The target was a carboxypeptidase regulatory-like domain-containing protein from Planctomycetales.

Target sequence: MARYLRIEILAIFALLACGGCSSGDGRLSVSGTVVDAAGNPIGSESSEIAFSPAAGGGQAASGILESDGTFTLAPDDKGQGGVLPGEYKVVVRVRKSYRDLTLTSPEAYAEAATTPLSATVDADHTEFEFVVE

Starting nanobody, numbered sequentially rather than by an antibody scheme: QVQLQESGGGLVEAGGSLRLSCLGSGLFSTVVIAGWFRQAPGKEREFVASINLRKGSTNYADSVKGRFTISRDNAKNTVYLQMSSLKPEDTAVYYCAGFIPFVGNVWGQGTQVTVSS

Modelled complex:
């Protein structure tokens, strides 16, 4: 530990000072899964998930909910995307496919005003599991 | 905002080939799926092909499978449709679409493809 930590401290200071870090404005990489009540993954081609600021105002962070139920909201190399620390309402829209955008998930989850899902995002809480009943 | 501009349409004889291009501008990194649709006169717009811009996975309408290939060049914000073995029934205006989560599809203005017999 001591020998490895001394090397990593120097590397962190020069190379890894931003571990788990933002793209320069505090944006975090957030990931997770969405499952049904039985624990089966929920998603499909063109399904969507968004983290909408609970206080209102500000911009929602959004992305694809994959067919295996996984999602990732991360800043790109241009500093766009990702999630600022804060409180969020979580919106989920499961679509049949890109060819057929019919909503197949409950409508309550599809809007920030009605969704029962919420999340607190900070540097220690960036991975989530949501249940859509 | 995202804008899409198609190019490469034209007149071609049956059995011929064309390559369509769709150039994205603005916040194109927000587009997660790109697609091609077409609309012939008097018909509804129909799906042709799509590509997941992150994973590269593709989907095709049965009517074009084996003849058309969708591809992307993410560095150039460009999506392509290579059309081969063209038939008169492929005659249509071809539209590029970009799917943005919670926005839906953003559409280009279209490019005419005419296949003569």
């Amino acid at each position: 530990m001591a020998r490895y930590l001394r090397i990593e401290i120097l590397a962190i200071f020069a190379l890894l000072a931003c571990g788990g870090c933002s793209s320069g404005d505090g944006r975090l990489s957030v990931s997770g899964t969405v499952v049904d009540a039985a624990g089966n993954p929920i998603g499909s081609e063109s399904s969507e998930i968004a983290f909408s600021p609970a206080a209102g105002g500000g911009q929602a962070a959004s992305g694809i909910l994959e067919s295996d139920g996984t999602f990732t909201l991360a800043p790109d190399d241009k500093g766009q995307g990702g999630v600022l620390p804060g409180e969020y309402k979580v919106v989920v829209r499961v679509r049949k496919s890109y060819r057929d955008l019919t909503l197949t998930s409950p409508e309550a989850y599809a809007e920030a005003a009605t969704t029962p899902l919420s999340a607190t995002v900070d540097a220690d809480h960036t991975e989530f599991e949501f249940v859509v009943e | 905002q995202v804008q899409l501009q198609e190019s490469g349409g034209g007149l071609v004889e049956a059995g011929g080939s064309l390559r369509l291009s769709c150039l994205g501008s603005g916040l194109f990194s927000t587009v997660v799926i790109a697609g091609w649709f077409r609309q012939a006169p008097g018909k509804e717009r129909e799906f042709v092909a799509s590509i997941n811009l992150r994973k590269g996975s593709t989907n095709y309408a049965d009517s074009v499978k084996g003849r058309f290939t969708i591809s992307r060049d993410n560095a150039k914000n460009t999506v392509y449709l290579q059309m081969s073995s063209l038939k008169p029934e492929d005659t249509a205006v071809y539209y590029c679409a970009g799917f943005i989560p919670f926005v839906g599809n953003v559409w280009g203005q279209g490019t005419q493809v005419t296949v003569s017999s």

All structures and outcomes here are computed predictions, and binding was never measured.

The first variant, I33T in CDR1, was predicted to diminish binding sharply. The binder's I33 had rested against target S46 and Y98, and with threonine the complex could not be modelled with confidence. A smaller, more polar side chain probably gave the tyrosine ring too little nonpolar cover. The starting design remained the reference.

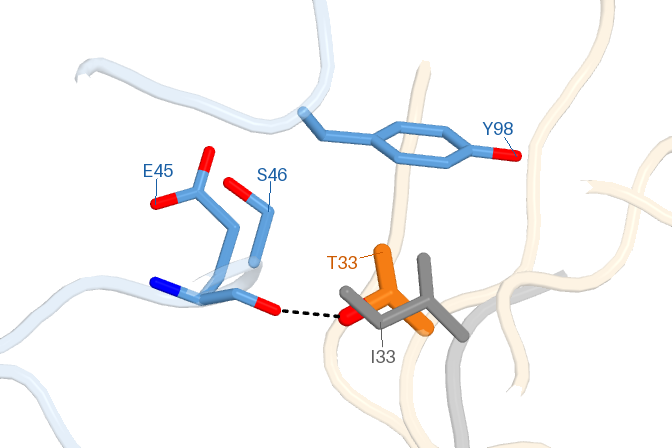
I33T near target E45, S46 and Y98, with the old side chain gray, the new one orange and target residues blue. Each close-up shows one of several predicted models, with close polar atoms joined by dashes; a bond that most other predictions lack is treated as absent in the text.

L27R/N105H was predicted to boost binding and became the reference. In CDR3, H105 hydrogen-bonded to the backbone of target Y98 and lay against both Y98 and L101, whereas asparagine had bonded to and touched only Y98. Binder G35 and A97 gained backbone hydrogen bonds to Y98, and I33 moved from target S46 to E45. In CDR1, L27 had only grazed target Q80, and R27 found no lasting partner. Histidine, which offers both a ring and a hydrogen bond, seemed the likelier contributor, but neither edit was tried alone.

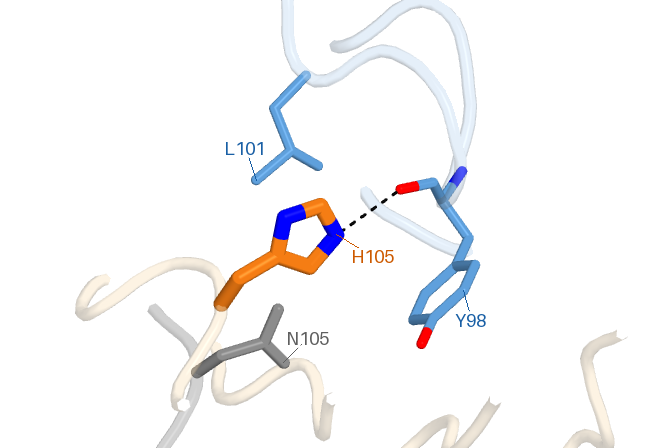
N105H beside target Y98 and L101.

Predicted binding diminished with K55E/A97S, and the reference stood. The CDR2 edit replaced a salt bridge to target E66 with two negative charges close together, while S97 in CDR3 kept alanine's backbone hydrogen bond to target Y98. Repulsion was the plausible cause, though a cost from serine could not be excluded.

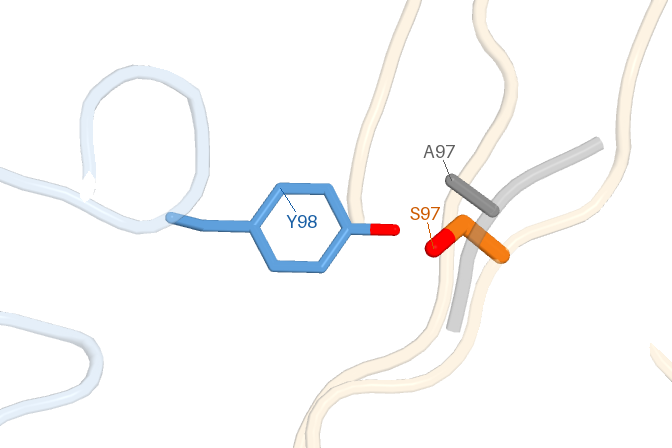
A97S next to target Y98.

For A34R/R54Y, the prediction was greatly diminished binding. CDR1 position 34 only brushed target Y98 with either side chain. In CDR2, R54 had already lost its initial salt bridge to target E66, and tyrosine made no consistent contact either. The contacts did not explain the result, and both edits were dropped.

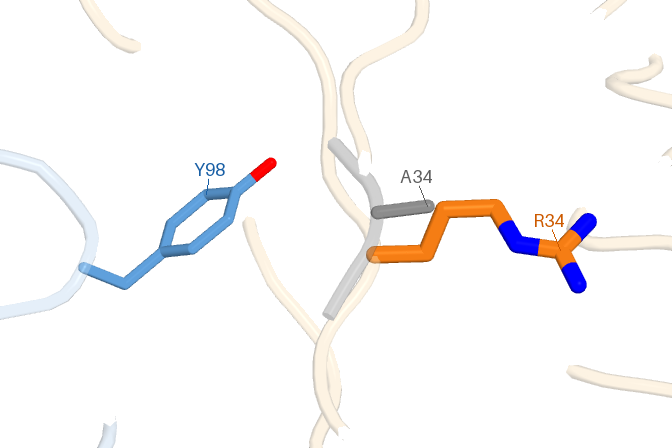
A34R near target Y98.

S50G/F102Y was also expected to diminish binding severely. F102 in CDR3 had sat on a patch of the target's strands formed by E48, I49, A50, S62, V91 and R93. Tyrosine made backbone hydrogen bonds with E48 and R93 and reached A60, but no longer lay against E48, I49 or S62, perhaps shifting to accommodate its hydroxyl. Glycine at CDR2 position 50 gave up most of serine's contact with target Y98, and binder G35, F37 and A97 lost their links to that tyrosine too. New CDR1 contacts, from R27 to target Q80 and from S29 to D76 and Q80, did not compensate. With two regions disturbed, neither edit could be singled out, and neither was kept.

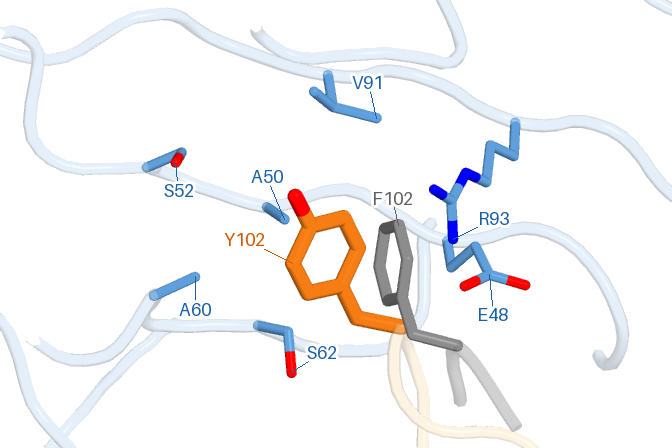
F102Y among target E48, A50, S52, A60, S62, V91 and R93.

R54Y/F102L likewise diminished predicted binding by a wide margin and was set aside. Position 54 again had no stable partner. Leucine at 102 formed a backbone hydrogen bond to target E48 but covered only A50 and S62, and binder F99 lost its contact with E48. Leucine probably could not span the patch as a flat ring did, although R54Y may have shared the cost.

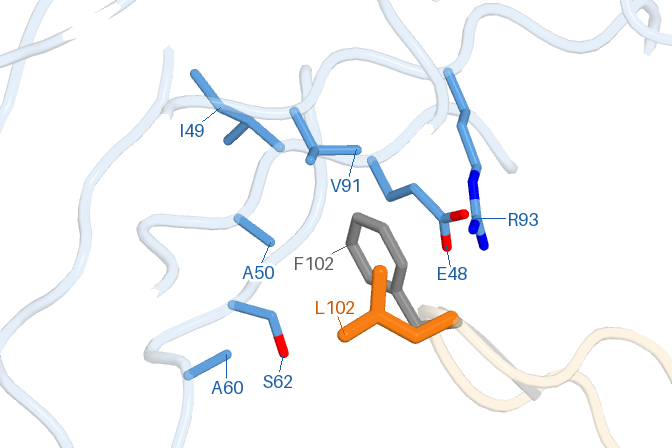
F102L with target E48, I49, A50, A60, S62, V91 and R93.

With A34L/F99H, modelled binding was again much diminished, leaving the reference unchanged. F99 in CDR3 had linked the target's loop residues S46, Y98 and L101 with strand residues E48 and I64. Histidine kept the loop contacts and added a hydrogen bond to the S46 backbone, but let go of both strand residues. That suggested a need for the larger, nonpolar ring. L34 made as little contact with target Y98 as alanine had, but both variants that enlarged this position fared poorly, so it could not be cleared.

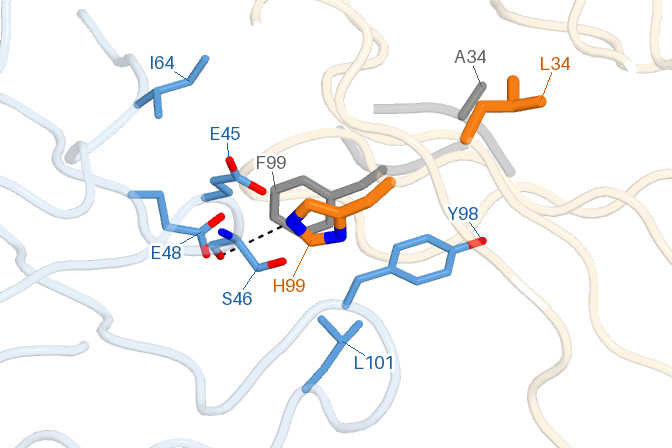
F99H and A34L with target E45, S46, E48, I64, Y98 and L101.

The CDR3 pair P101S/H105K was predicted to diminish binding and was not retained. The binder's P101 had leaned on target G63 and I64, whereas serine only skimmed these and E48. K105 preserved histidine's hydrogen bond to the backbone of target Y98 and its contacts with Y98 and L101. The visible loss was thus nonpolar contact at binder position 101, though lysine's charge and flexibility might also have mattered.

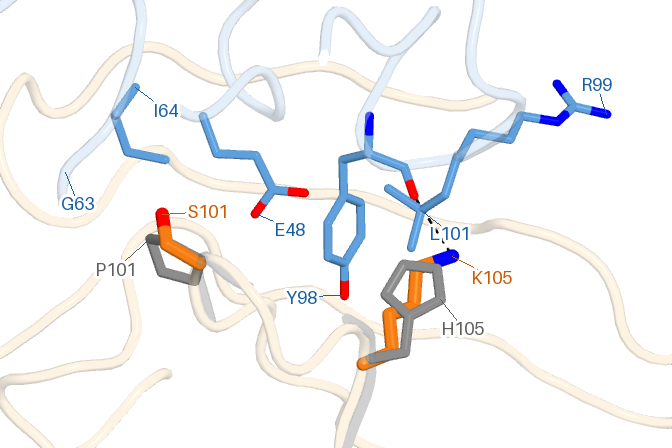
H105K and P101S with target E48, G63, I64, Y98, R99 and L101.

On its own, F102V strongly diminished predicted binding and was discarded. Valine made a backbone hydrogen bond to target E48 but none of phenylalanine's packing contacts, and binder F99 again came away from E48. This variant isolated position 102 and indicated that a backbone bond could not replace a side chain long enough to cover the patch.

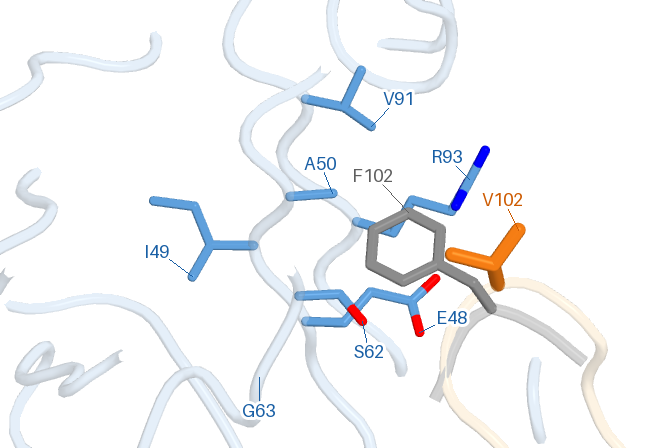
F102V facing target E48, I49, A50, S62, G63, V91 and R93.

A steep loss of binding was predicted for I33W/F102W, so the reference held. Binder I33 had touched target E45 and Y98, and F102 had covered the strand patch, but the double tryptophan variant yielded no reliable binding geometry. Excess bulk at either position could have been responsible.

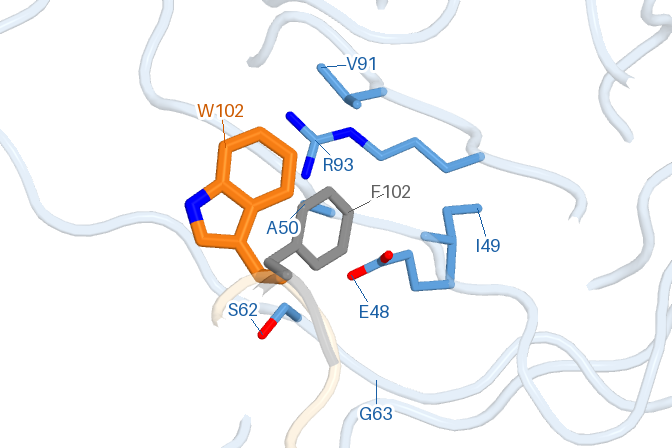
F102W with target E48, I49, A50, S62, G63, V91 and R93.

V32L/S50K was computed to diminish binding substantially and went no further. In CDR1, leucine added target G63 to valine's contact with I64. In CDR2, lysine stayed against target Y98 and gained a salt bridge to E45. Binder I33 also reached target I64, while P101 lost it. These mostly added contacts did not account for the decline, though crowding around I64 or a lysine confined beside Y98 might have contributed.

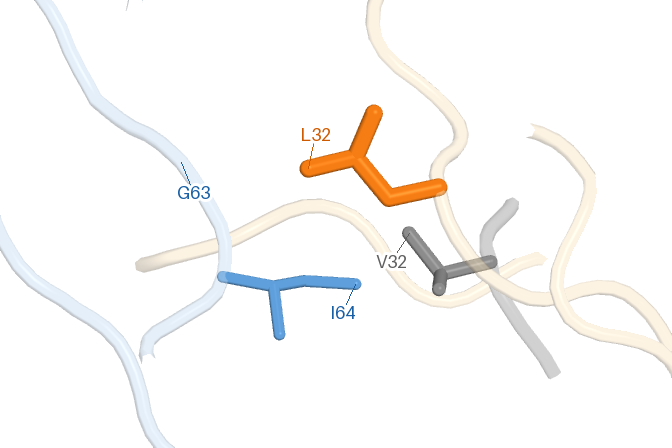
V32L beside target G63 and I64.

The single edit P101L boosted predicted binding and was carried forward in the new reference. Leucine kept proline's contacts with target G63 and I64 and extended to E48. Together with the earlier serine variant, this suggested that the position benefited from a nonpolar side chain with enough reach to lie across the strands.

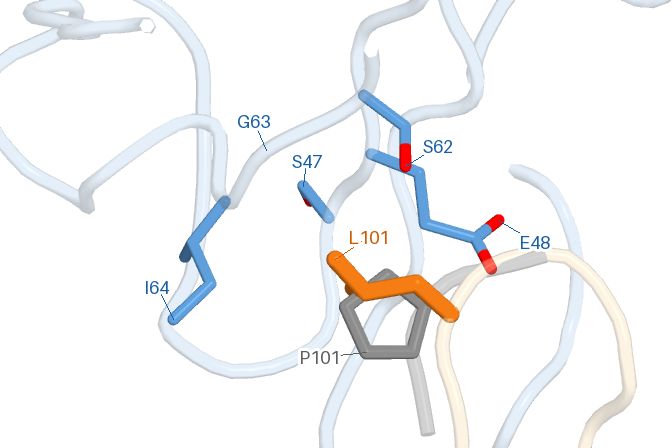
P101L with target S47, E48, S62, G63 and I64.

G35Q in CDR1 was predicted to diminish binding drastically and was rejected. The glycine backbone had hydrogen-bonded to target Y98, and with glutamine no dependable complex emerged. The added side chain probably occupied space that the tyrosine needed.

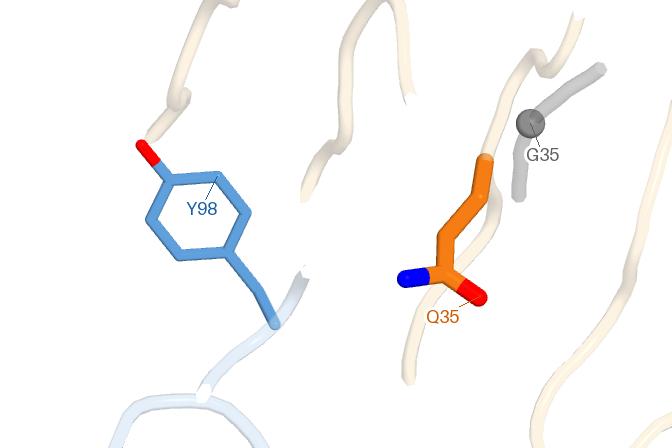
G35Q next to target Y98.

Expected binding was heavily diminished by L101P/H105F, and the reference was kept. Binder L101 had covered target E48, G63 and I64, and H105 had engaged target Y98 and L101, but the variant could not be placed confidently. Proline merely restored the previous reference, which had bound in the model, so phenylalanine was implicated in that failure. Unlike asparagine, histidine and lysine, its side chain could not hydrogen-bond to Y98.

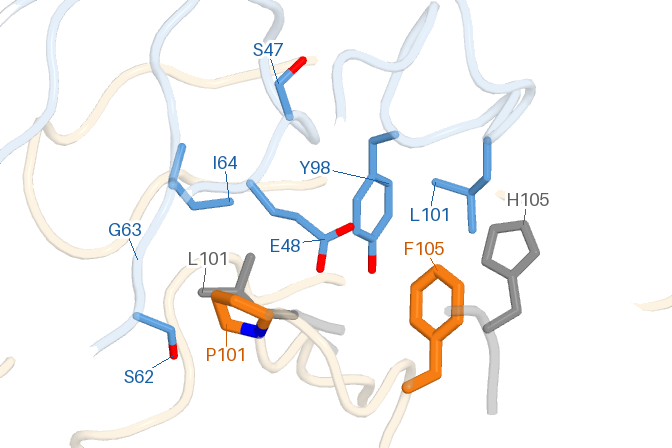
L101P and H105F with target S47, E48, S62, G63, I64, Y98 and L101.

F102H diminished predicted binding and was not adopted. Histidine retained the backbone hydrogen bond to target E48 but lost phenylalanine's packing across the strand patch, while binder F99 exchanged target E48 for R95. A smaller, polar ring appeared to be an incomplete substitute for phenylalanine.

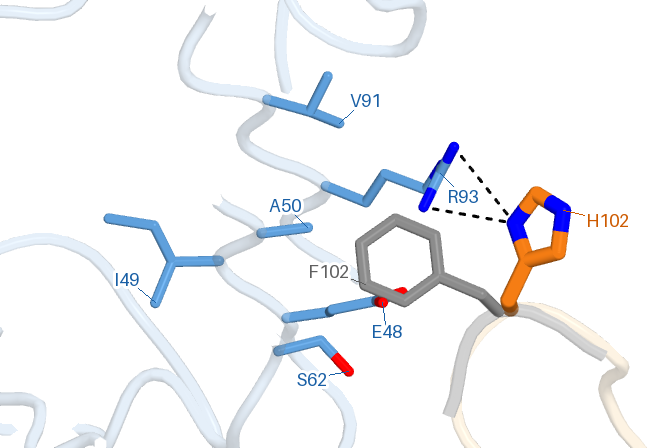
F102H among target E48, I49, A50, S62, V91 and R93.

The best design carried L27R/P101L/N105H. It had a confidently modelled interface and was predicted to bind far better than the starting nanobody.

Final sequence: QVQLQESGGGLVEAGGSLRLSCLGSGRFSTVVIAGWFRQAPGKEREFVASINLRKGSTNYADSVKGRFTISRDNAKNTVYLQMSSLKPEDTAVYYCAGFILFVGHVWGQGTQVTVSS

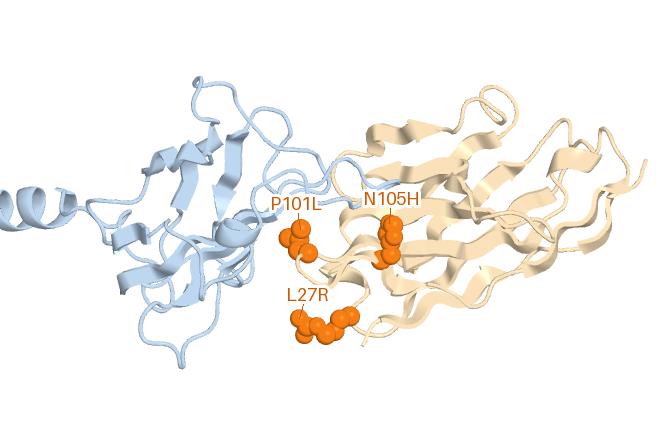
The whole final complex, with the target pale blue, the binder pale orange and side chains that differ from the start as orange spheres.

The predictions favored a binder that gripped two parts of this target. On the strands, they favored phenylalanine at binder position 102, over target E48, I49, A50, S62, V91 and R93, with no smaller, larger or more polar replacement matching it. Beside it, nonpolar leucine at binder 101 covered target E48, G63 and I64, and V32 also met I64.

At the target's Y98 loop, they favored a close enclosure of binder I33, F37, F47, S50 and F99, with backbone hydrogen bonds from G35 and A97. Position 35 was best left as glycine, and 105 suited a hydrogen-bond donor such as histidine. A positive K55 complemented target E66. The changes to avoid were an acid at 55, threonine at 33, a bulky side chain at 35 and phenylalanine at 105. Less certainly, because they were tried only in pairs, the predictions also disfavored enlarging 32, 33 or 34, replacing S50 or R54, and making 99 or 101 polar.